# Swapping side chains on a nanobody against a bacterial phosphoribosyltransferase domain

The surface this nanobody covers is largely hydrophobic, built from aromatic and aliphatic side chains with charged residues among them. It belongs to a bacterial phosphoribosyltransferase domain-containing protein, of which this sequence may be only one domain.

Target: MNNLFQHKKFTLHSVGVSNFKIECDAITEEDYKTLAKIISKKYKFKEVYGVPRGGVPFENALKEFKSNDNNNLLIVDDVLTTGNSMQEAKIKFQDKQYDNVFGVVVFSRGDSPNWIKCVFQLDKFFRENV

Starting nanobody: QVQLVESGGGSVQAGGSLRLSCVASGDFSDFEIVGWFRQAPGKEREGVAALIIRFGVTYYADSVKGRFTVSLDNAKNTVYLQMNSLKPEDTALYYCAAKEPELALDGYRNTYKYWGQGTQVTVSA

In silico complex, binder last:
Amino acid sequence: MNNLFQHKKFTLHSVGVSNFKIECDAITEEDYKTLAKIISKKYKFKEVYGVPRGGVPFENALKEFKSNDNNNLLIVDDVLTTGNSMQEAKIKFQDKQYDNVFGVVVFSRGDSPNWIKCVFQLDKFFRENV
Amino acid sequence: QVQLVESGGGSVQAGGSLRLSCVASGDFSDFEIVGWFRQAPGKEREGVAALIIRFGVTYYADSVKGRFTVSLDNAKNTVYLQMNSLKPEDTALYYCAAKEPELALDGYRNTYKYWGQGTQVTVSA
């Protein structure tokens, strides 16, 4: 079932707010397919756009989950840093008059805008929480 | 439910090394994140290191970066914390903790649900 650790060519890296370093190429096609299934259970989207270049594998995995019973745009990327690329993509499509535009990234170094959700927010790894 | 058991604690002189182990009653590959935490006397518990199981991504507190390494041995179903160049300020009760794989957007929506009882590490000057 979980071949992820045995087949990955991923080197474990120190990841933190001040020293964050990640090799997003280590996220495999199978990983993106798993994420796409999770996203498709929560969100409906008519179109998906991956921010070049890191978002393209994510878009490819999500394409099979598009549906025409809504007018939503999903914008995806692998890592959210400043958010400029995601915001530029949102502006790029503003004339298409989608009902909703929402974003998903795999990793975020910090807080994200309300319209962008992340799978892992790295500055919160140690939140024992509430 | 899931139980976590730490071992490998002990006493060591400054500059020494220890390796902590964490064994789960379930398969570690079924968790989302495994973390190591520590609590020194009179201090709040703090995060030390974490491993995102699925992607093999690690995160370290600044105070231990470069000295501590977290890893997973699938064959032994054991998460390790290798602690090198130990300092007296590393003296603490060390806990292993895990987050369930309820994958959801918003990355850290849940807490570390499962905790071990801890293993003591004492570093003498």

Numbering runs sequentially along each chain and follows no antibody scheme. Initially, the binder's CDR2 loop lies against target Phe107, Phe120, Phe125 and Phe126. Its CDR3 reaches target Ile38, Ile39 and Tyr43, while its framework meets target Glu128.

All structures and binding effects here are computed, and none has been tested experimentally. Each trial makes its swaps in the parent sequence, meaning the best design up to that point, and is compared with it.

## Trial 1: Ala104Ile

Swapping Ala104 for isoleucine in CDR3 leaves the ranking about the same. The alanine only grazes target Val119, and the larger isoleucine merely brushes Val119 and Cys118. Extra hydrophobic bulk seems to offer little when it finds nothing to settle against. The parent sequence is unchanged.

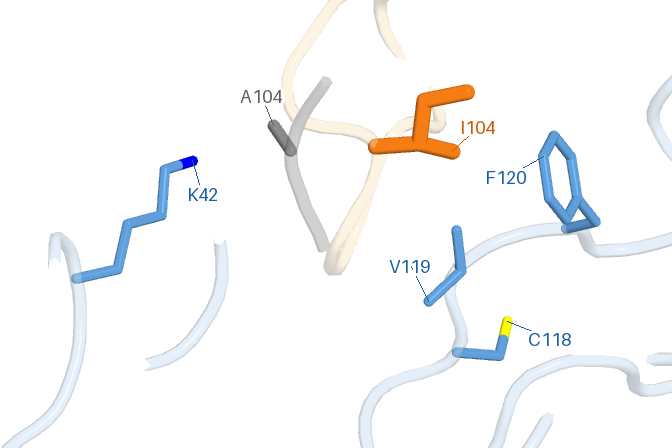
Ala104Ile near target Cys118 and Val119, with the old side chain in gray, the new one in orange and target residues in blue. Each close-up shows one of several predicted models, with close polar atoms joined by dashes; the text counts only contacts that most of the models share.

## Trial 2: Phe55Ile and Asp106Met

With Phe55Ile in CDR2 and Asp106Met in CDR3, predicted binding is weaker. Binder Phe55 sits against target Ile27, Asp31, Phe107 and Phe120, whereas binder Asp106 scarcely reaches target Lys117. The variant cannot be placed reliably, so its contacts are unknown. Losing a broad ring from an aromatic patch is a plausible cost, but the swaps cannot be judged separately. Neither is kept.

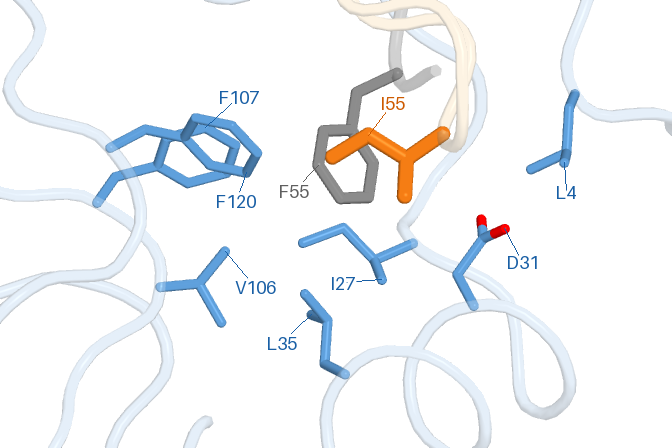
Phe55Ile, with target residues including Ile27, Asp31, Phe107 and Phe120.

## Trial 3: Tyr59Arg

The CDR2 swap Tyr59Arg ranks worse. The tyrosine rests on target Phe125 and Phe126, while the arginine variant yields no trustworthy binding arrangement. A flexible, positively charged side chain is probably a poor substitute for a ring on this hydrophobic surface. Tyr59 stays.

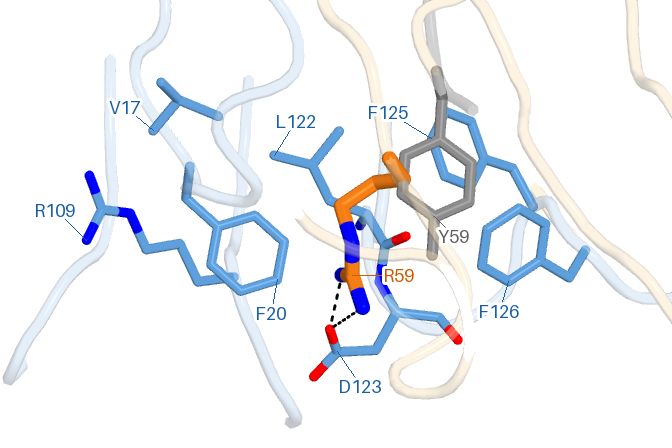
Tyr59Arg, with target residues including Arg109, Phe125 and Phe126.

## Trial 4: Ser29Lys and Tyr112Phe

Predicted affinity is essentially unchanged by Ser29Lys in CDR1 together with Tyr112Phe in CDR3. The serine grazes target Phe5, and the lysine finds no lasting partner. Binder Tyr112 hydrogen-bonds to the backbone of target Phe125 and lies against target Arg127, whereas phenylalanine only skims Phe125.

Elsewhere, binder Arg45 loses its salt bridge to target Glu128, and binder Leu103 gains contact with target Leu35. The lost polar links may be dispensable here, or offset by other changes. The pair is not carried forward.

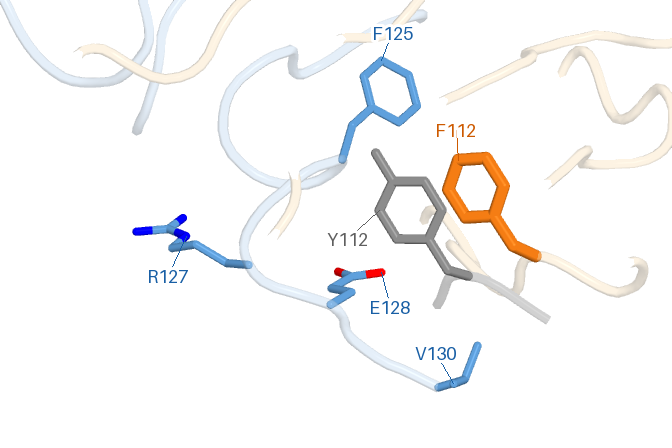
Tyr112Phe, with target Phe125, Arg127, Glu128 and Val130.

## Trial 5: Leu103Trp and Tyr108Gln

The design carrying Leu103Trp and Tyr108Gln, both in CDR3, is expected to be a stronger binder. Leucine contacts target Ile38, and the broader tryptophan spans Thr34 and Ile38 on the same helix. Tyrosine lies against target Phe120, Gln121, Lys124 and Phe125. Glutamine keeps the Phe120 contact and adds a hydrogen bond to the backbone of target Val119.

The binder also shifts position. Wider coverage of the helix, the new hydrogen bond or both could account for the gain. The two swaps enter the parent sequence together.

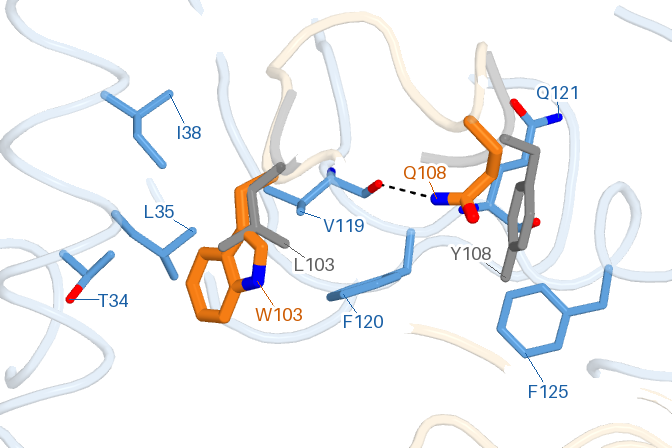
Leu103Trp and Tyr108Gln, with target residues including Thr34, Ile38, Val119 and Phe120.

## Trial 6: Gly56Ser

Gly56Ser in CDR2 ranks level with the parent sequence. Glycine has no persistent target contact, and serine comes only marginally within reach of target Asp25. The small polar side chain appears to be tolerated without forming a useful interaction, so Gly56 remains.

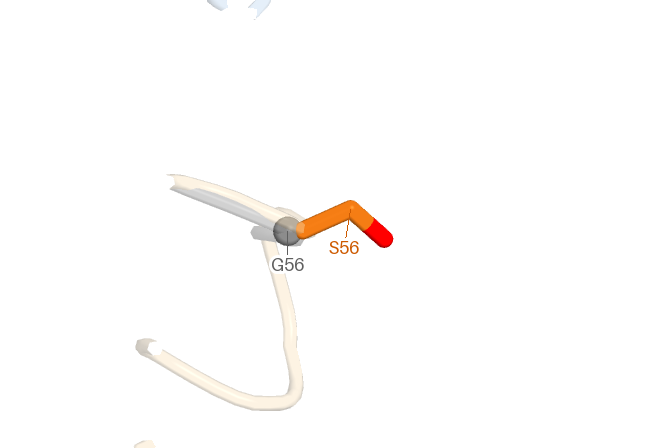
Gly56Ser, with the old binder overlaid on the new pose and no target residue near enough to draw.

## Trial 7: Pro101Leu

Predicted affinity increases when Pro101 in CDR3 becomes leucine. Proline makes no consistent contact, but leucine reaches the ring of target Phe120. As the binder resettles, its Trp103 gains target Asp31 and Phe120, and its Tyr59 gains target Arg109. Binder Glu32 and Ile52 let go of Phe120.

Leucine probably supplies a good hydrophobic partner for that ring, and removing proline's backbone constraint may also help the loop adjust. Leu101 joins the parent sequence.

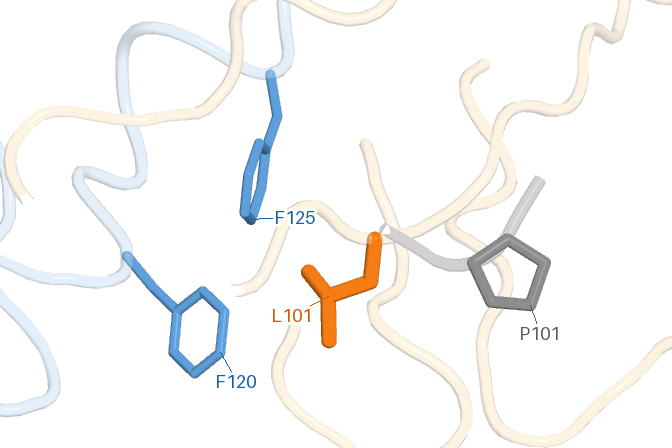
Pro101Leu beside target Phe120 and Phe125, with the old binder overlaid on the new pose.

## Trial 8: Lys99Tyr and Tyr112Arg

Together, the CDR3 swaps Lys99Tyr and Tyr112Arg rank far lower. Binder Lys99 is only loosely near target Lys124 and Phe125. Binder Tyr112 now lies against Phe125, hydrogen-bonds to its backbone and makes a backbone-to-backbone hydrogen bond with target Glu128.

No dependable pose emerges for the variant. Replacing this well-engaged ring with a charge may be responsible, although added bulk at position 99 could also be. Both swaps are dropped.

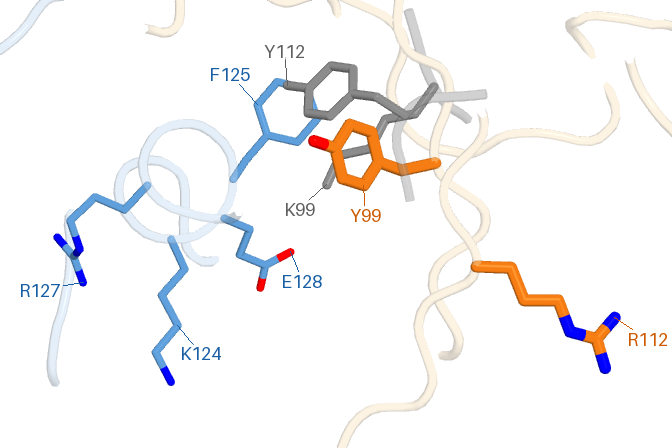
Lys99Tyr and Tyr112Arg, with target Lys124, Phe125, Arg127 and Glu128.

## Trial 9: Gly107Met

Predicted binding is weaker with Gly107Met in CDR3. Glycine lightly touches target Cys118, Val119 and Lys124, while methionine presses against Val119 and Phe120. However, the binder moves, separating its Leu105 from target Ile39, its Gln108 from target Phe125 and its Arg45 from target Glu128. The loop may need glycine's small size or flexibility to seat the neighboring residues. Gly107 is retained.

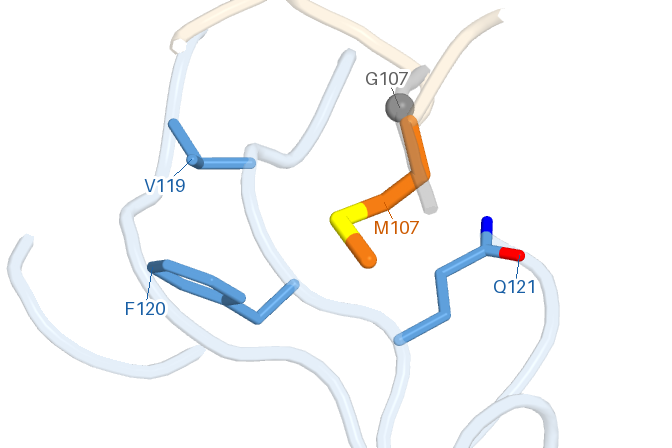
Gly107Met, with target Val119, Phe120 and Gln121.

## Trial 10: Thr58Val

Replacing Thr58 with valine in CDR2 gives a design that ranks lower. Threonine skirts several target residues, including Leu12, His13 and Phe20. Valine, similar in shape but without the hydroxyl, rests on Leu12, and binder positions 56 and 58 both form backbone hydrogen bonds with His13.

In the shifted pose, binder Val57 leaves target Phe107 and binder Trp103 leaves target Thr34. The new contacts near the target's N-terminus apparently do not make up for these losses. The swap is discarded.

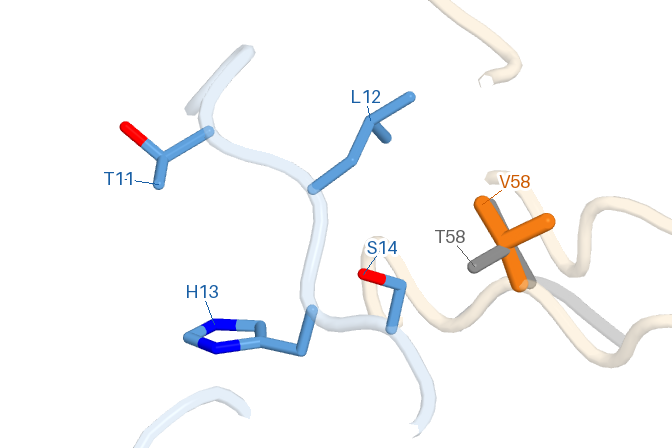
Thr58Val, with target Thr11, Leu12, His13 and Ser14.

## Trial 11: Thr111Val and Tyr112Gly

Predicted affinity decreases sharply with Thr111Val and Tyr112Gly in CDR3. Threonine contacts target Asn129, and tyrosine engages target Phe125 and Glu128, but neither replacement holds on to the target. The binder shifts, and its framework residues Phe37 and Arg45 lose Glu128, despite some new hydrophobic contacts elsewhere.

Across the variants at position 112, phenylalanine accompanies little change, while arginine and glycine accompany large losses. This suggests that the ring matters, though each came with a second swap. The parent sequence keeps Thr111 and Tyr112.

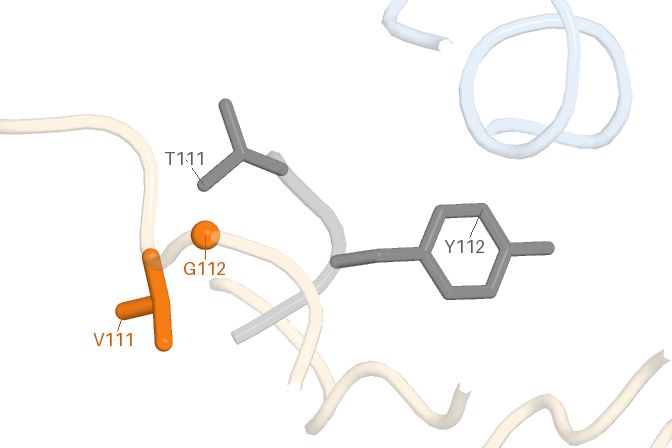
Thr111Val and Tyr112Gly, with the old binder overlaid on the new pose and no target residue close enough to show.

## Trial 12: Asp27Glu

Asp27Glu in CDR1 ranks far worse. The swap preserves the negative charge and lengthens the side chain by one carbon, and neither residue has a stable target contact. The binder nevertheless moves: its Tyr59 loses target Arg109 and its Trp103 loses target Asp31, while its Asp106 gains a salt bridge to target Lys42. Contacts at position 27 do not explain the drop. Asp27 stays.

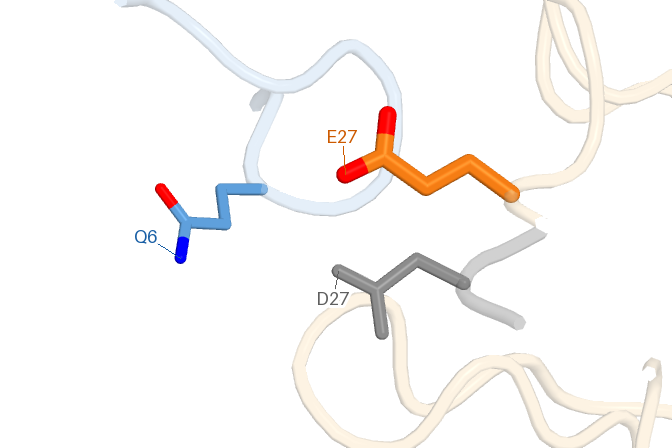
Asp27Glu, with target Gln6.

## Trial 13: Asp27Ser

With Asp27Ser at the same position, the design is expected to be a weaker binder. Serine also stays clear of the target. The pose changes, and binder Tyr59 again leaves target Arg109, while binder Gln108 leaves target Lys124. Since both a longer acid and a small neutral residue fall short, aspartate may help shape CDR1, though the contacts cannot establish this. The swap is not adopted.

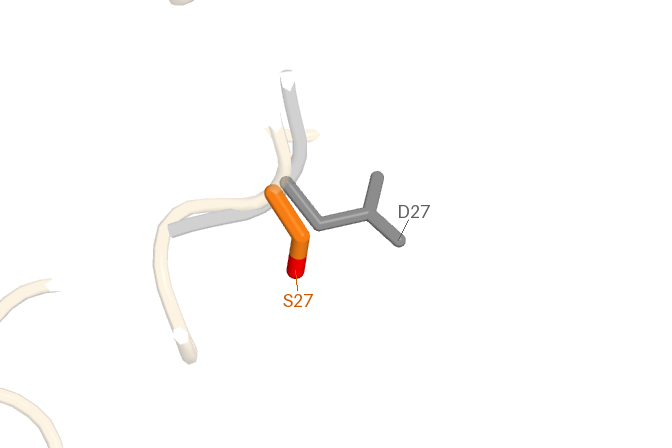
Asp27Ser, with the old binder overlaid on the new pose and no target residue within drawing range.

## Trial 14: Leu101Tyr

Predicted binding becomes much weaker with Leu101Tyr in CDR3. Leucine sits on target Phe120, but tyrosine finds no steady contact. The binder repositions, returning its Glu32 and Ile52 to Phe120 and taking its Tyr59 away from target Arg109. Of proline, leucine and tyrosine, only leucine engages the target, which suggests that the site suits a medium-sized aliphatic side chain. Leu101 is kept.

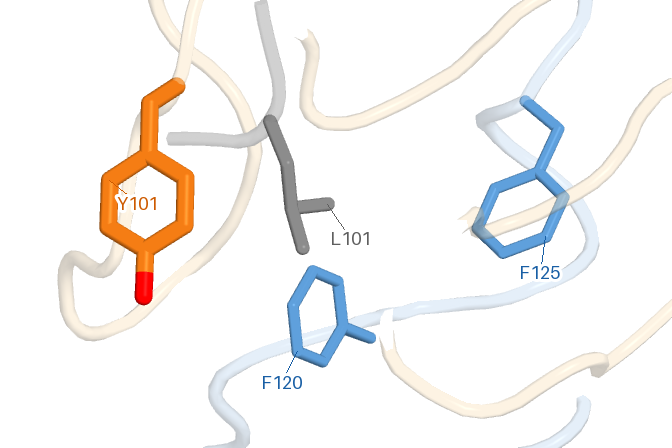
Leu101Tyr, with target Phe120 and Phe125.

## Trial 15: Asp106Ser

The CDR3 variant Asp106Ser ranks much lower. In the current parent sequence, Asp106 forms a salt bridge with target Lys117 and a backbone-to-backbone hydrogen bond with target Cys118. Serine makes neither and only brushes Lys117. The binder shifts too, pulling its Trp103 off target Thr34 and its Leu105 off target Val104.

The charge pair may hold this part of the loop in place. The methionine in trial 2 also lacked the charge, although that paired swap came when Asp106 was scarcely engaged. Aspartate remains.

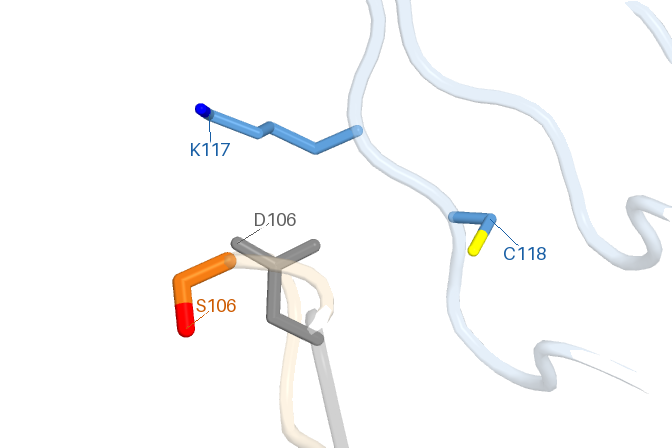
Asp106Ser, with target Lys117 and Cys118.

## Trial 16: Ile33Val and Ala50Val

Combining Ile33Val in CDR1 with Ala50Val in CDR2 gives a design that ranks higher. The smaller valine at position 33 preserves the contact with target Phe125, while the larger side chain at position 50 extends from Phe125 to Phe126. Binder Phe28 and Phe31 also gain target Leu4, and binder Asn74 hydrogen-bonds to the backbone of target Phe5.

Redistributing hydrophobic bulk may improve the fit around the two adjacent rings, but neither swap is tested alone. Both are carried forward.

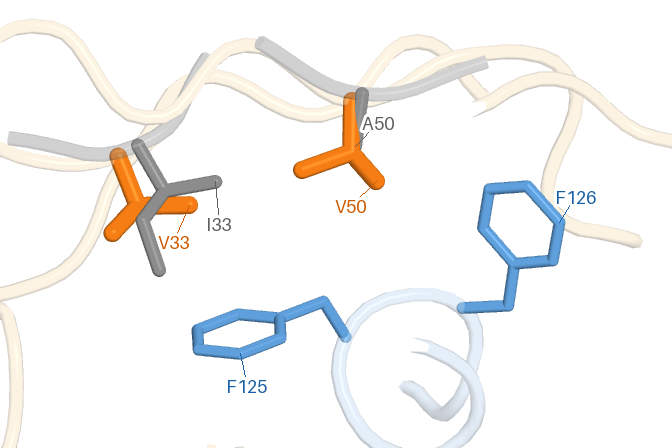
Ile33Val and Ala50Val, with target Phe125 and Phe126.

## The resulting design

The best design overall carries Ile33Val, Ala50Val, Pro101Leu, Leu103Trp and Tyr108Gln. It ranks far better than the starting nanobody, and its interface is modeled with confidence.

Final nanobody: QVQLVESGGGSVQAGGSLRLSCVASGDFSDFEVVGWFRQAPGKEREGVAVLIIRFGVTYYADSVKGRFTVSLDNAKNTVYLQMNSLKPEDTALYYCAAKELEWALDGQRNTYKYWGQGTQVTVSA

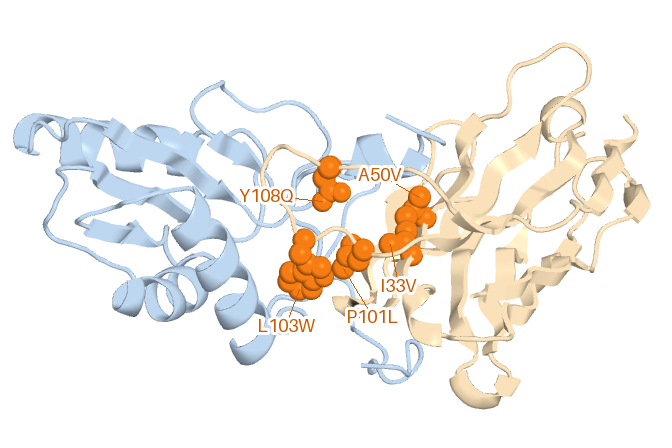
The final complex, with the target in pale blue, the binder in pale orange and side chains that differ from the start as orange spheres.

## What the predictions favor against this target

The predictions favor closely fitted hydrophobic side chains around target Phe120, Phe125 and Phe126. Binder Leu101 bridges Phe120 and Phe125, with Val33 and Val50 adding compact contacts on Phe125. Rings suit binder positions 55, 59 and 112, most directly shown for Tyr59. Binder Trp103, introduced alongside Gln108, covers the target helix from Asp31 to Ile38.

Polar groups are favored where they have a partner. Binder Asp106 is worth keeping near target Lys117, although that salt bridge is not evident in the final model. That model does pair binder Gln108 with the backbone of target Val119, binder Arg54 with target Asp31 and binder Arg45 with target Glu128.

The predictions argue against arginine at binder position 59, tyrosine at 101, serine at 106 and, less certainly, losing the ring at 55 or 112. They also favor leaving binder Asp27, Thr58 and Gly107 alone, since even a conservative swap or an added local contact can unsettle the wider interface.